# Side-chain swaps in a nanobody against a ModE family regulator

The target is a ModE family transcriptional regulator from Bacteroidota.

Target sequence: MKKFKFKYWVENEGEKFYGPGPNELVKRIHKEGSLSKAAAQMNMSYKKAWDLVQRLNKHAAEPLVILKKGGSHGGGAEITPYALKVIREYEKLEQKLSELLEQENNLLKIIK

Starting nanobody, numbered sequentially along the chain: QWQLVESGGGLVQAGGSLRLSCTASGFTFSENSMGWYRQTAGNEREWVAFIFSDGDTLYADSVKGRFTISRDNAKNTVYLQMNSLKPEDTAVYYCATIRVEGGLAYWYWGQGTPVTVSS

Modelled complex:
């Protein structure tokens, strides 16, 4: 059975800013309390994860992630309540887009 | 110098109500989101409620429907109205905001106000 799959992201001045990767990283930081563990679960280097967090915190309206020294094996991290709001709105829009695709399926009818 | 001063804590019977206040200085209050956290002995601080600079609010599941966070930008004050209090709400309550220094974000805390809910 053929089904729609899609990805979407927010760009800032032509560059990817917030999308499936950042959303997953922020959610895994929330679950694990550790940037190192969250990055490892995504097969992402610590350096890349750190750079992503810095970019998110710099360009978002408020910081999403707070880093702490001395966390278990790679420093502690937590997300802010602002990040919880961002995750919620990102996933709420994703759900609305999925519902739209269920209504507009002429492509699936054609390509059977 | 940033300063957060909590007040309004005390002893209250289960089912009762209490209103906490936190007055801020040293930063542009209206541009900062504010939060309430709580801590019991031997445990990490637990998020309770958050109010954004635009006035939108978020609550931990354990307090939804019982607690209300609000702010008065003219008084540089954030409030936590705590209703239907339970013994498990007993904790030291901290006002918090996020401070950004050198490209890094940190929690900035008040000194806390103790709340005891007796059964």

Nothing here was measured in a lab; every structure and effect is a computed prediction.

## 1. p.Ser33Pro

The binder's Ser33, in CDR1, hydrogen-bonds to target Glu62. This swap is worth a look because it is predicted to impair binding severely. No reliable pose emerges, perhaps because proline lacks the hydroxyl and constrains the backbone. The starting design remains the reference, the best so far.

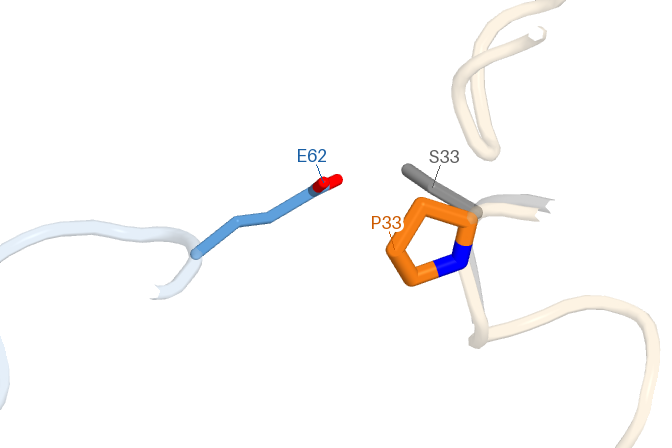
p.Ser33Pro beside target Glu62, with the old side chain gray, the new one orange and target residues blue. Throughout, dashed lines are the polar contacts of just the one model drawn; the text follows the consensus of the predictions, so the two can differ.

## 2. p.Leu58Phe + p.Gly103Ser

Leu58 in CDR2 rests on target Pro81, while the backbone of Gly103 in CDR3 hydrogen-bonds to target Gln54. Together, the swaps give an improved predicted affinity, and this mutant becomes the reference. Phe58 reaches target Pro81, Leu84, Lys85 and Arg88, whereas Ser103 only grazes Gln54. The ring's broader packing may explain the gain.

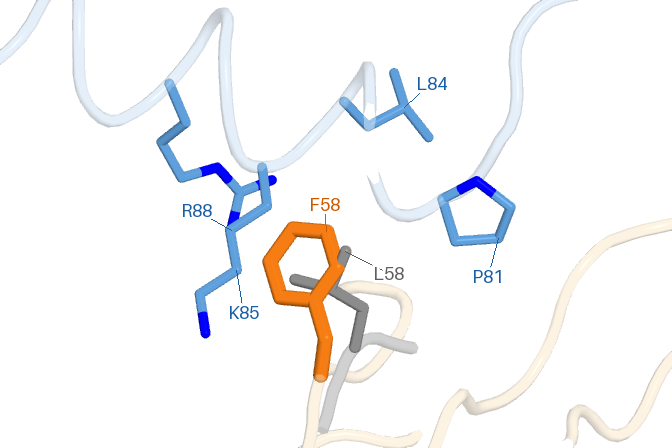
p.Leu58Phe with target Pro81, Leu84, Lys85 and Arg88.

## 3. p.Phe58His + p.Tyr106Trp

Phe58 lies along that target helix, and Tyr106 in CDR3 brushes target Ile66. The predicted binding outlook is strongly negative. The complex cannot be modelled with confidence, and either swap could be responsible.

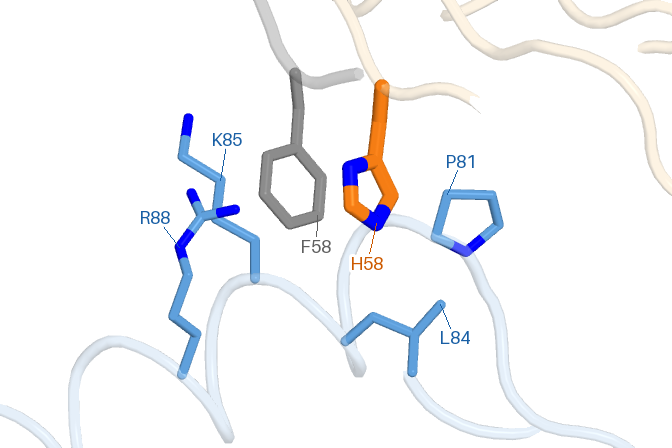
p.Phe58His with target Pro81, Leu84, Lys85 and Arg88.

## 4. p.Ile98Met + p.Ala105Trp

In CDR3, Ile98 nestles against target Pro63, Ile66 and Thr80, and Ala105 meets the same proline. Modelled binding moves sharply downward from the reference. No convincing pose remains, possibly because longer or bulkier side chains crowd this patch.

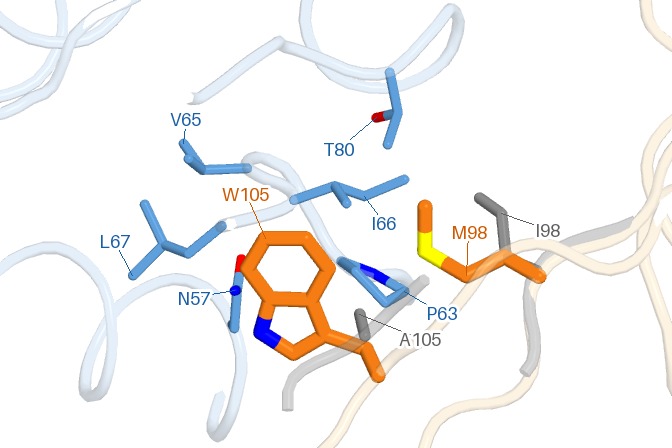
p.Ile98Met + p.Ala105Trp laid onto the reference pose, with target Asn57, Pro63, Val65, Ile66, Leu67 and Thr80.

## 5. p.Phe58Gln

Phe58 covers target Pro81, Leu84, Lys85 and Arg88. Introducing glutamine is expected to lower binding. Gln58 only skims Pro81 and Lys85, and the binder's framework Trp47 loses target Leu84, although its Phe52 gains Pro81. A flexible, polar amide probably replaces the ring's packing poorly.

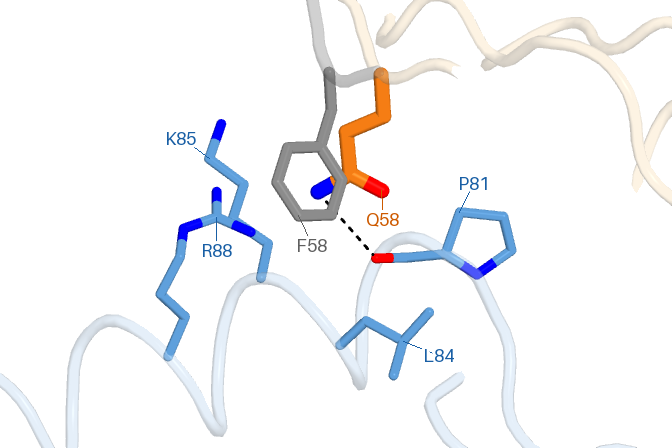
p.Phe58Gln with target Pro81, Leu84, Lys85 and Arg88.

## 6. p.Phe58His

Here Phe58, on the same target helix, becomes histidine with no accompanying swap. Put simply, the binder is predicted to stick far less tightly. Its placement becomes uncertain, so this swap alone could account for mutant 3. The site seems to need hydrophobic character, which a polar ring supplies poorly.

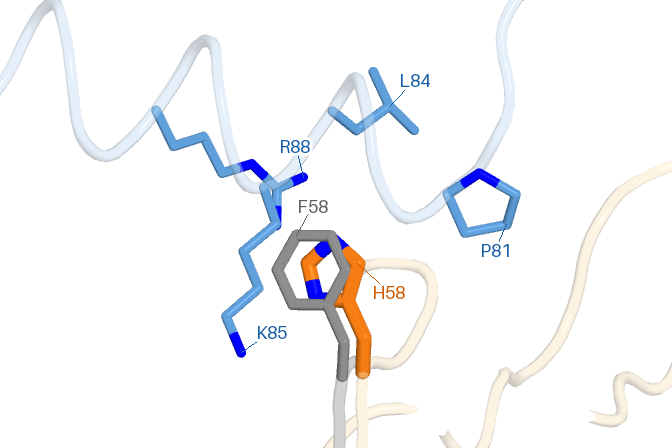
p.Phe58His beside target Pro81, Leu84, Lys85 and Arg88.

## 7. p.Ser33Asn

Ser33 trades the hydroxyl facing target Glu62 for an amide. The swap deserves attention because it greatly impairs predicted binding. No dependable pose is found. Asparagine can also donate hydrogen bonds, so serine's size and geometry probably matter.

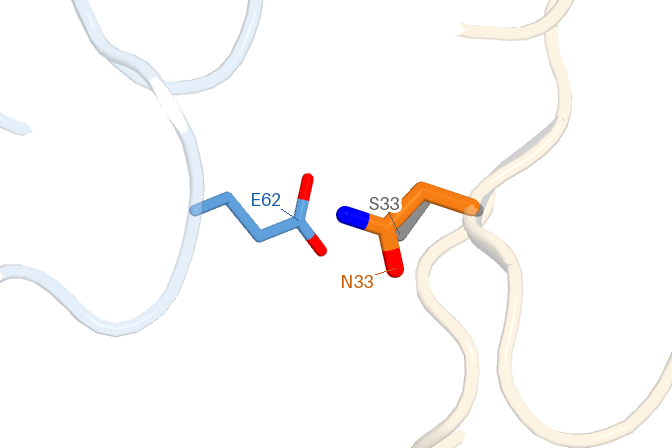
p.Ser33Asn laid onto the reference pose, with target Glu62.

## 8. p.Ile98Asp

Ile98 sits against target Pro63, Ile66 and Thr80. Aspartate here gives a badly compromised predicted affinity. The binder finds no clear placement, plausibly because burying a charge on this largely nonpolar patch is costly.

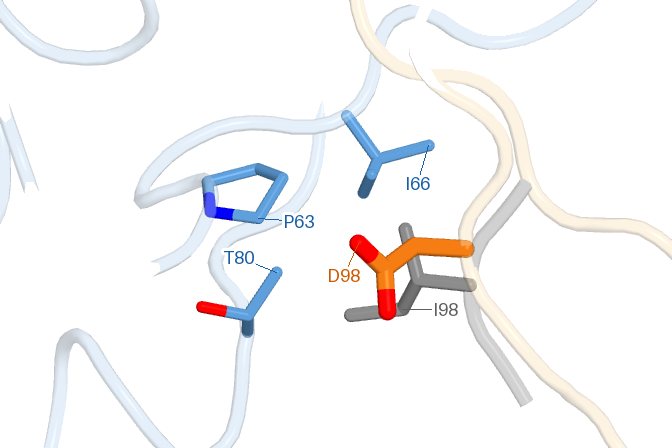
p.Ile98Asp with target Pro63, Ile66 and Thr80.

## 9. p.Asn32Tyr + p.Ser103Gly

Asn32 in CDR1 has no lasting target contact, and Ser103 grazes target Gln54. The computed binding outlook is about neutral, so the reference stays. Tyr32 finds no steady partner either, and Gly103 still only grazes Gln54. This suggests that Phe58 supplied the gain in mutant 2.

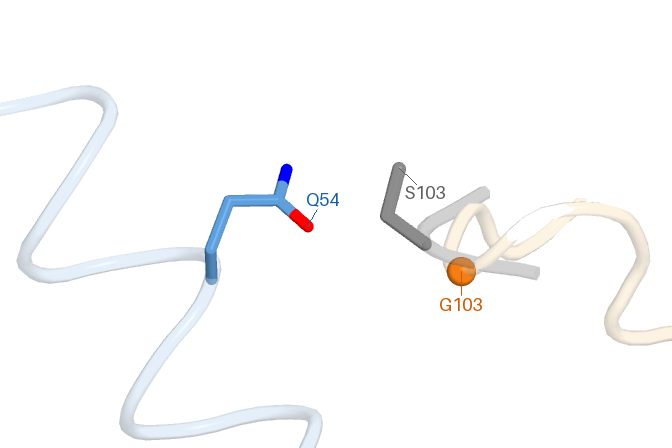
p.Ser103Gly with target Gln54.

## 10. p.Phe50Arg + p.Leu104Tyr

The binder's Phe50, in CDR2, presses on target Pro81, and Leu104 in CDR3 brushes the target's Trp50. Modelled binding falls far below the reference. No trustworthy pose results. A charge against Pro81 is a plausible cause, but the swaps are not separated.

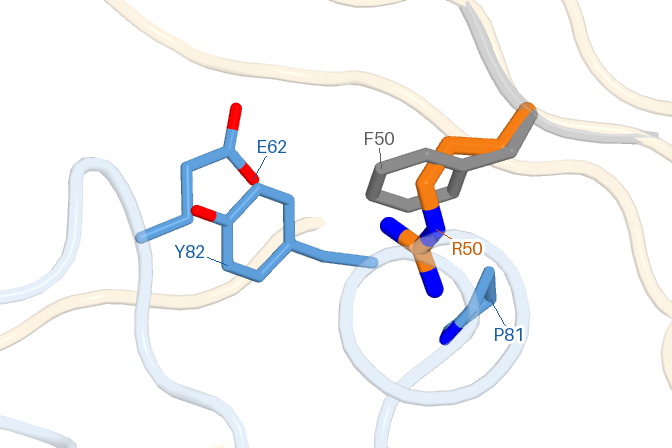
p.Phe50Arg laid onto the reference pose, with target Glu62, Pro81 and Tyr82.

## 11. p.Trp107Ser

Trp107 in CDR3 spans target Ile66 and Pro81 and hydrogen-bonds to target Glu78. Introducing serine is predicted to lower binding. Ser107 keeps a bond to Glu78 but loses the packing, which suggests that the large indole surface matters.

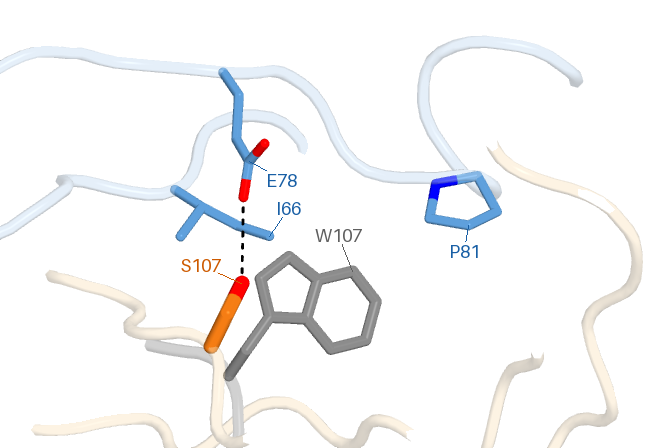
p.Trp107Ser with target Ile66, Glu78 and Pro81.

## 12. p.Ser103Asp + p.Leu104Ile

The binder's Ser103 and Leu104 lightly touch target Gln54 and Trp50, respectively. In short, this mutant is expected to hold on much less tightly. It has no reliable pose, and such faint contacts do not explain so large a loss.

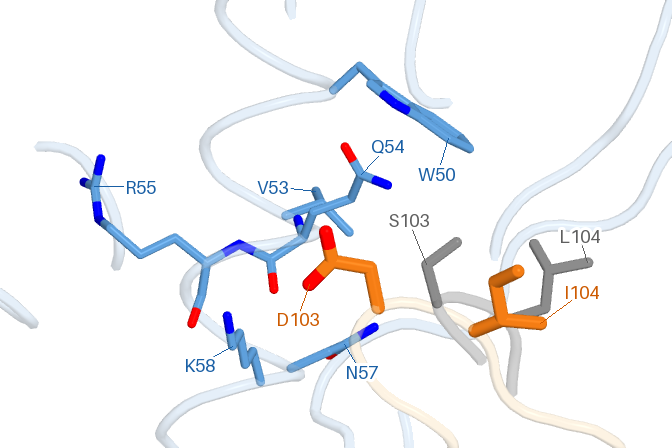
p.Ser103Asp + p.Leu104Ile laid onto the reference pose, with target Trp50, Val53, Gln54, Arg55, Asn57 and Lys58.

## 13. p.Gly102Lys + p.Trp107Ser

Gly102 in CDR3 has no steady partner, while Trp107 engages target Ile66, Glu78 and Pro81. The pair merits a look because it severely impairs modelled binding. Lys102 merely brushes target Gln54, and Ser107 only skims Ile66 and Glu78. Binder Asp61 gains a salt bridge to target Arg88, and binder Ala105 reaches Ile66, apparently without making up for the tryptophan.

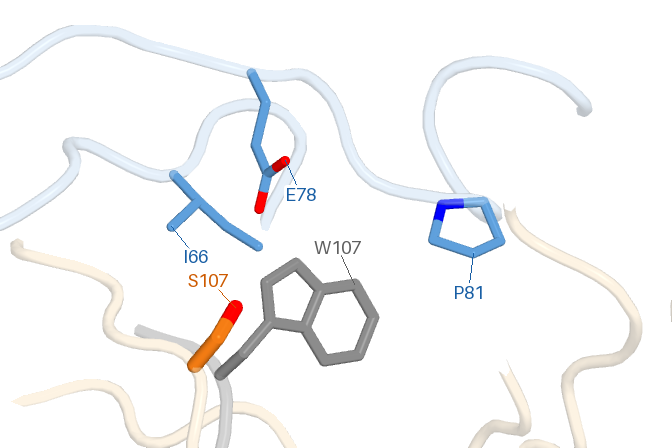
p.Trp107Ser beside target Ile66, Glu78 and Pro81.

## 14. p.Phe52Leu + p.Ser53Asn

In CDR2, Phe52 leans on target Glu62, Tyr82 and Lys85, and Ser53 grazes that glutamate. The swaps give a compromised predicted affinity. Leu52 meets target Pro81 and Lys85, while Asn53 has no steady contact. The binder shifts, rearranging its packing and losing the bond from its Ser33 to Glu62. The ring may help set its orientation.

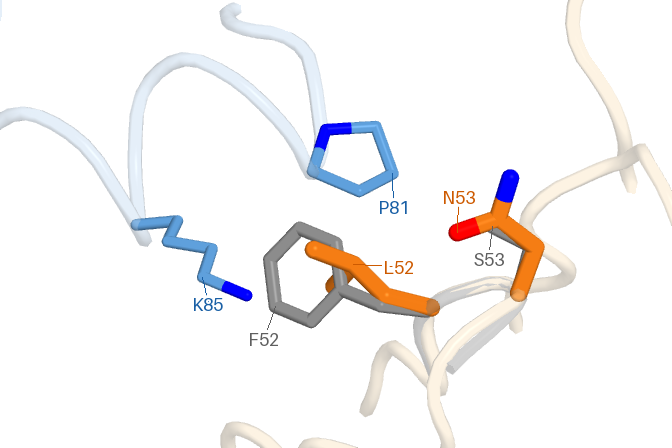
p.Phe52Leu + p.Ser53Asn with target Pro81 and Lys85, the old binder laid onto the new pose.

## 15. p.Phe50Arg + p.Ile98Val

Phe50 contacts target Pro81, and the binder's Ile98 contacts target Pro63, Ile66 and Thr80. The modelled binding outlook is very poor, with no settled pose. Both Arg50 mutants fare alike, which casts suspicion on arginine and leaves valine's own effect unknown.

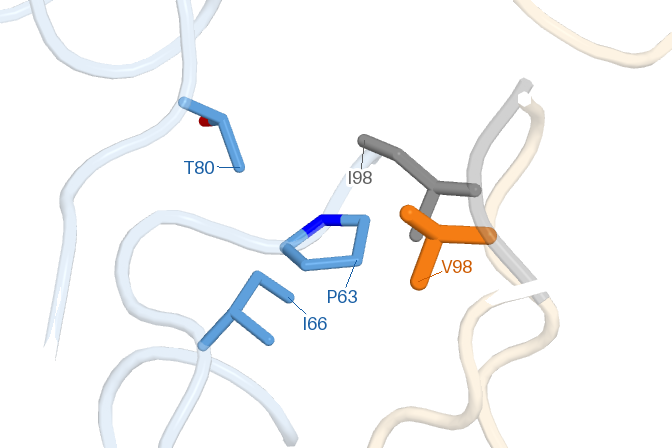
p.Ile98Val with target Pro63, Ile66 and Thr80.

## 16. p.Phe58Leu + p.Ala105Pro

Phe58 covers the target helix from Pro81 to Arg88, and the binder's Ala105 touches target Pro63. Predicted binding moves upward, making this the new reference. Leu58 keeps only Pro81, but Pro105 fits against both Pro63 and Ile66 of the target, and binder Glu44 gains a salt bridge to target Lys68. Since position 58 gives up contacts, proline is the likelier contributor, perhaps also by stiffening CDR3.

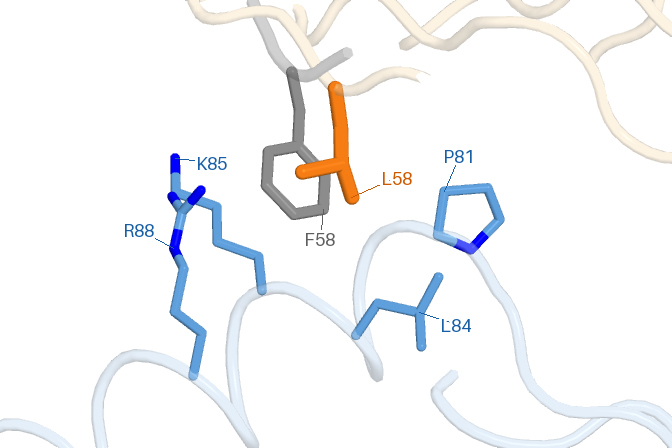
p.Phe58Leu with target Pro81, Leu84, Lys85 and Arg88.

## 17. p.Leu58Ala + p.Pro105Ala

The binder's Leu58 rests on target Pro81, and its Pro105 on target Pro63 and Ile66. Introducing both alanines is expected to lower binding greatly. Ala58 has no steady contact, and Ala105 keeps only Pro63. The lost nonpolar surface seems to outweigh new contacts from binder Phe52 and Ser103 to target Pro81 and Gln54, respectively.

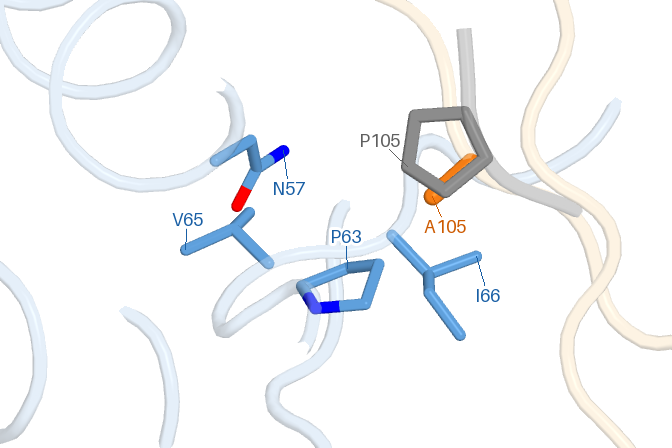
p.Pro105Ala with target Asn57, Pro63, Val65 and Ile66.

## 18. p.Met34Phe + p.Pro105Ala

Met34 in CDR1 makes no lasting target contact, while Pro105 meets target Pro63 and Ile66. Put simply, the binder is predicted to stick less tightly. Ala105 loses Ile66, and binder Glu44 loses its salt bridge. This supports a role for proline, although Phe34, still without a partner, could act indirectly.

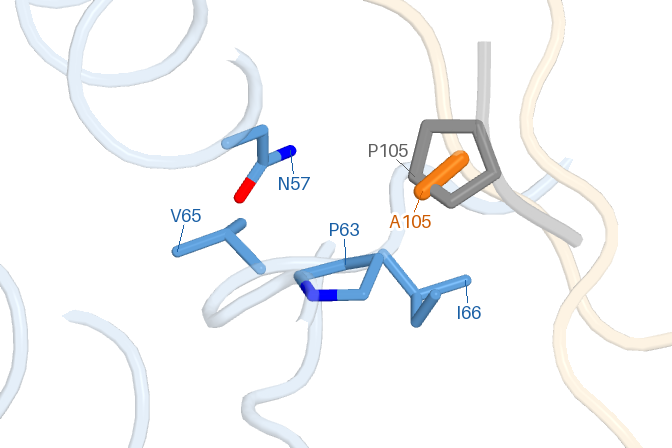
p.Pro105Ala beside target Asn57, Pro63, Val65 and Ile66.

## 19. p.Phe50Tyr

The ring of Phe50 lies against target Pro81. This swap is worth a look because it improves predicted binding, and the mutant becomes the reference. Tyr50 keeps that packing and adds a hydrogen bond to target Glu62. The hydroxyl is the only change, so that bond probably explains the gain.

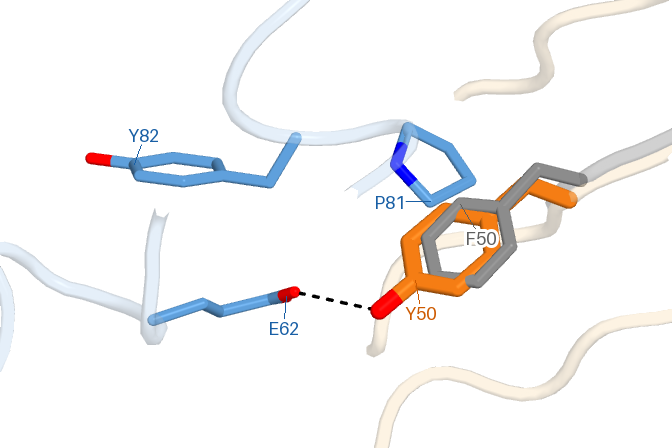
p.Phe50Tyr with target Glu62, Pro81 and Tyr82.

## What this target wants

Mutant 19 is the best design overall, carrying p.Phe50Tyr + p.Gly103Ser + p.Ala105Pro relative to the start. Its interface is confidently modelled, and its predicted binding is far better than the starting nanobody's.

Final sequence: QWQLVESGGGLVQAGGSLRLSCTASGFTFSENSMGWYRQTAGNEREWVAYIFSDGDTLYADSVKGRFTISRDNAKNTVYLQMNSLKPEDTAVYYCATIRVEGSLPYWYWGQGTPVTVSS

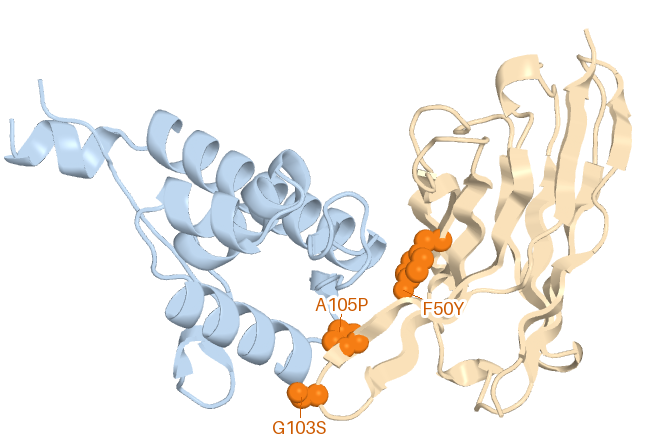
The final complex, target pale blue and binder pale orange, with side chains that differ from the start as orange spheres.

The predictions favor hydrophobic cover over two target patches. Around target Pro81, the binder supplies aromatic Trp47, Tyr50, Phe52 and Trp107, plus leucine or phenylalanine at 58. On target Pro63 and Ile66, it supplies Ile98 and, probably best among the residues tried, proline at 105.

Polar links complete the favored interface: the binder's Ser33 and Tyr50 to target Glu62, its Trp107 to target Glu78, and its Asp56 to target Lys85.

The predictions disfavor polar residues at binder position 58, aspartate at 98, proline or asparagine at 33, and shrinking Trp107 to serine. Arginine at 50, leucine at 52, aspartate at 103 and tryptophan at 105 also look risky, though each appears only in paired swaps.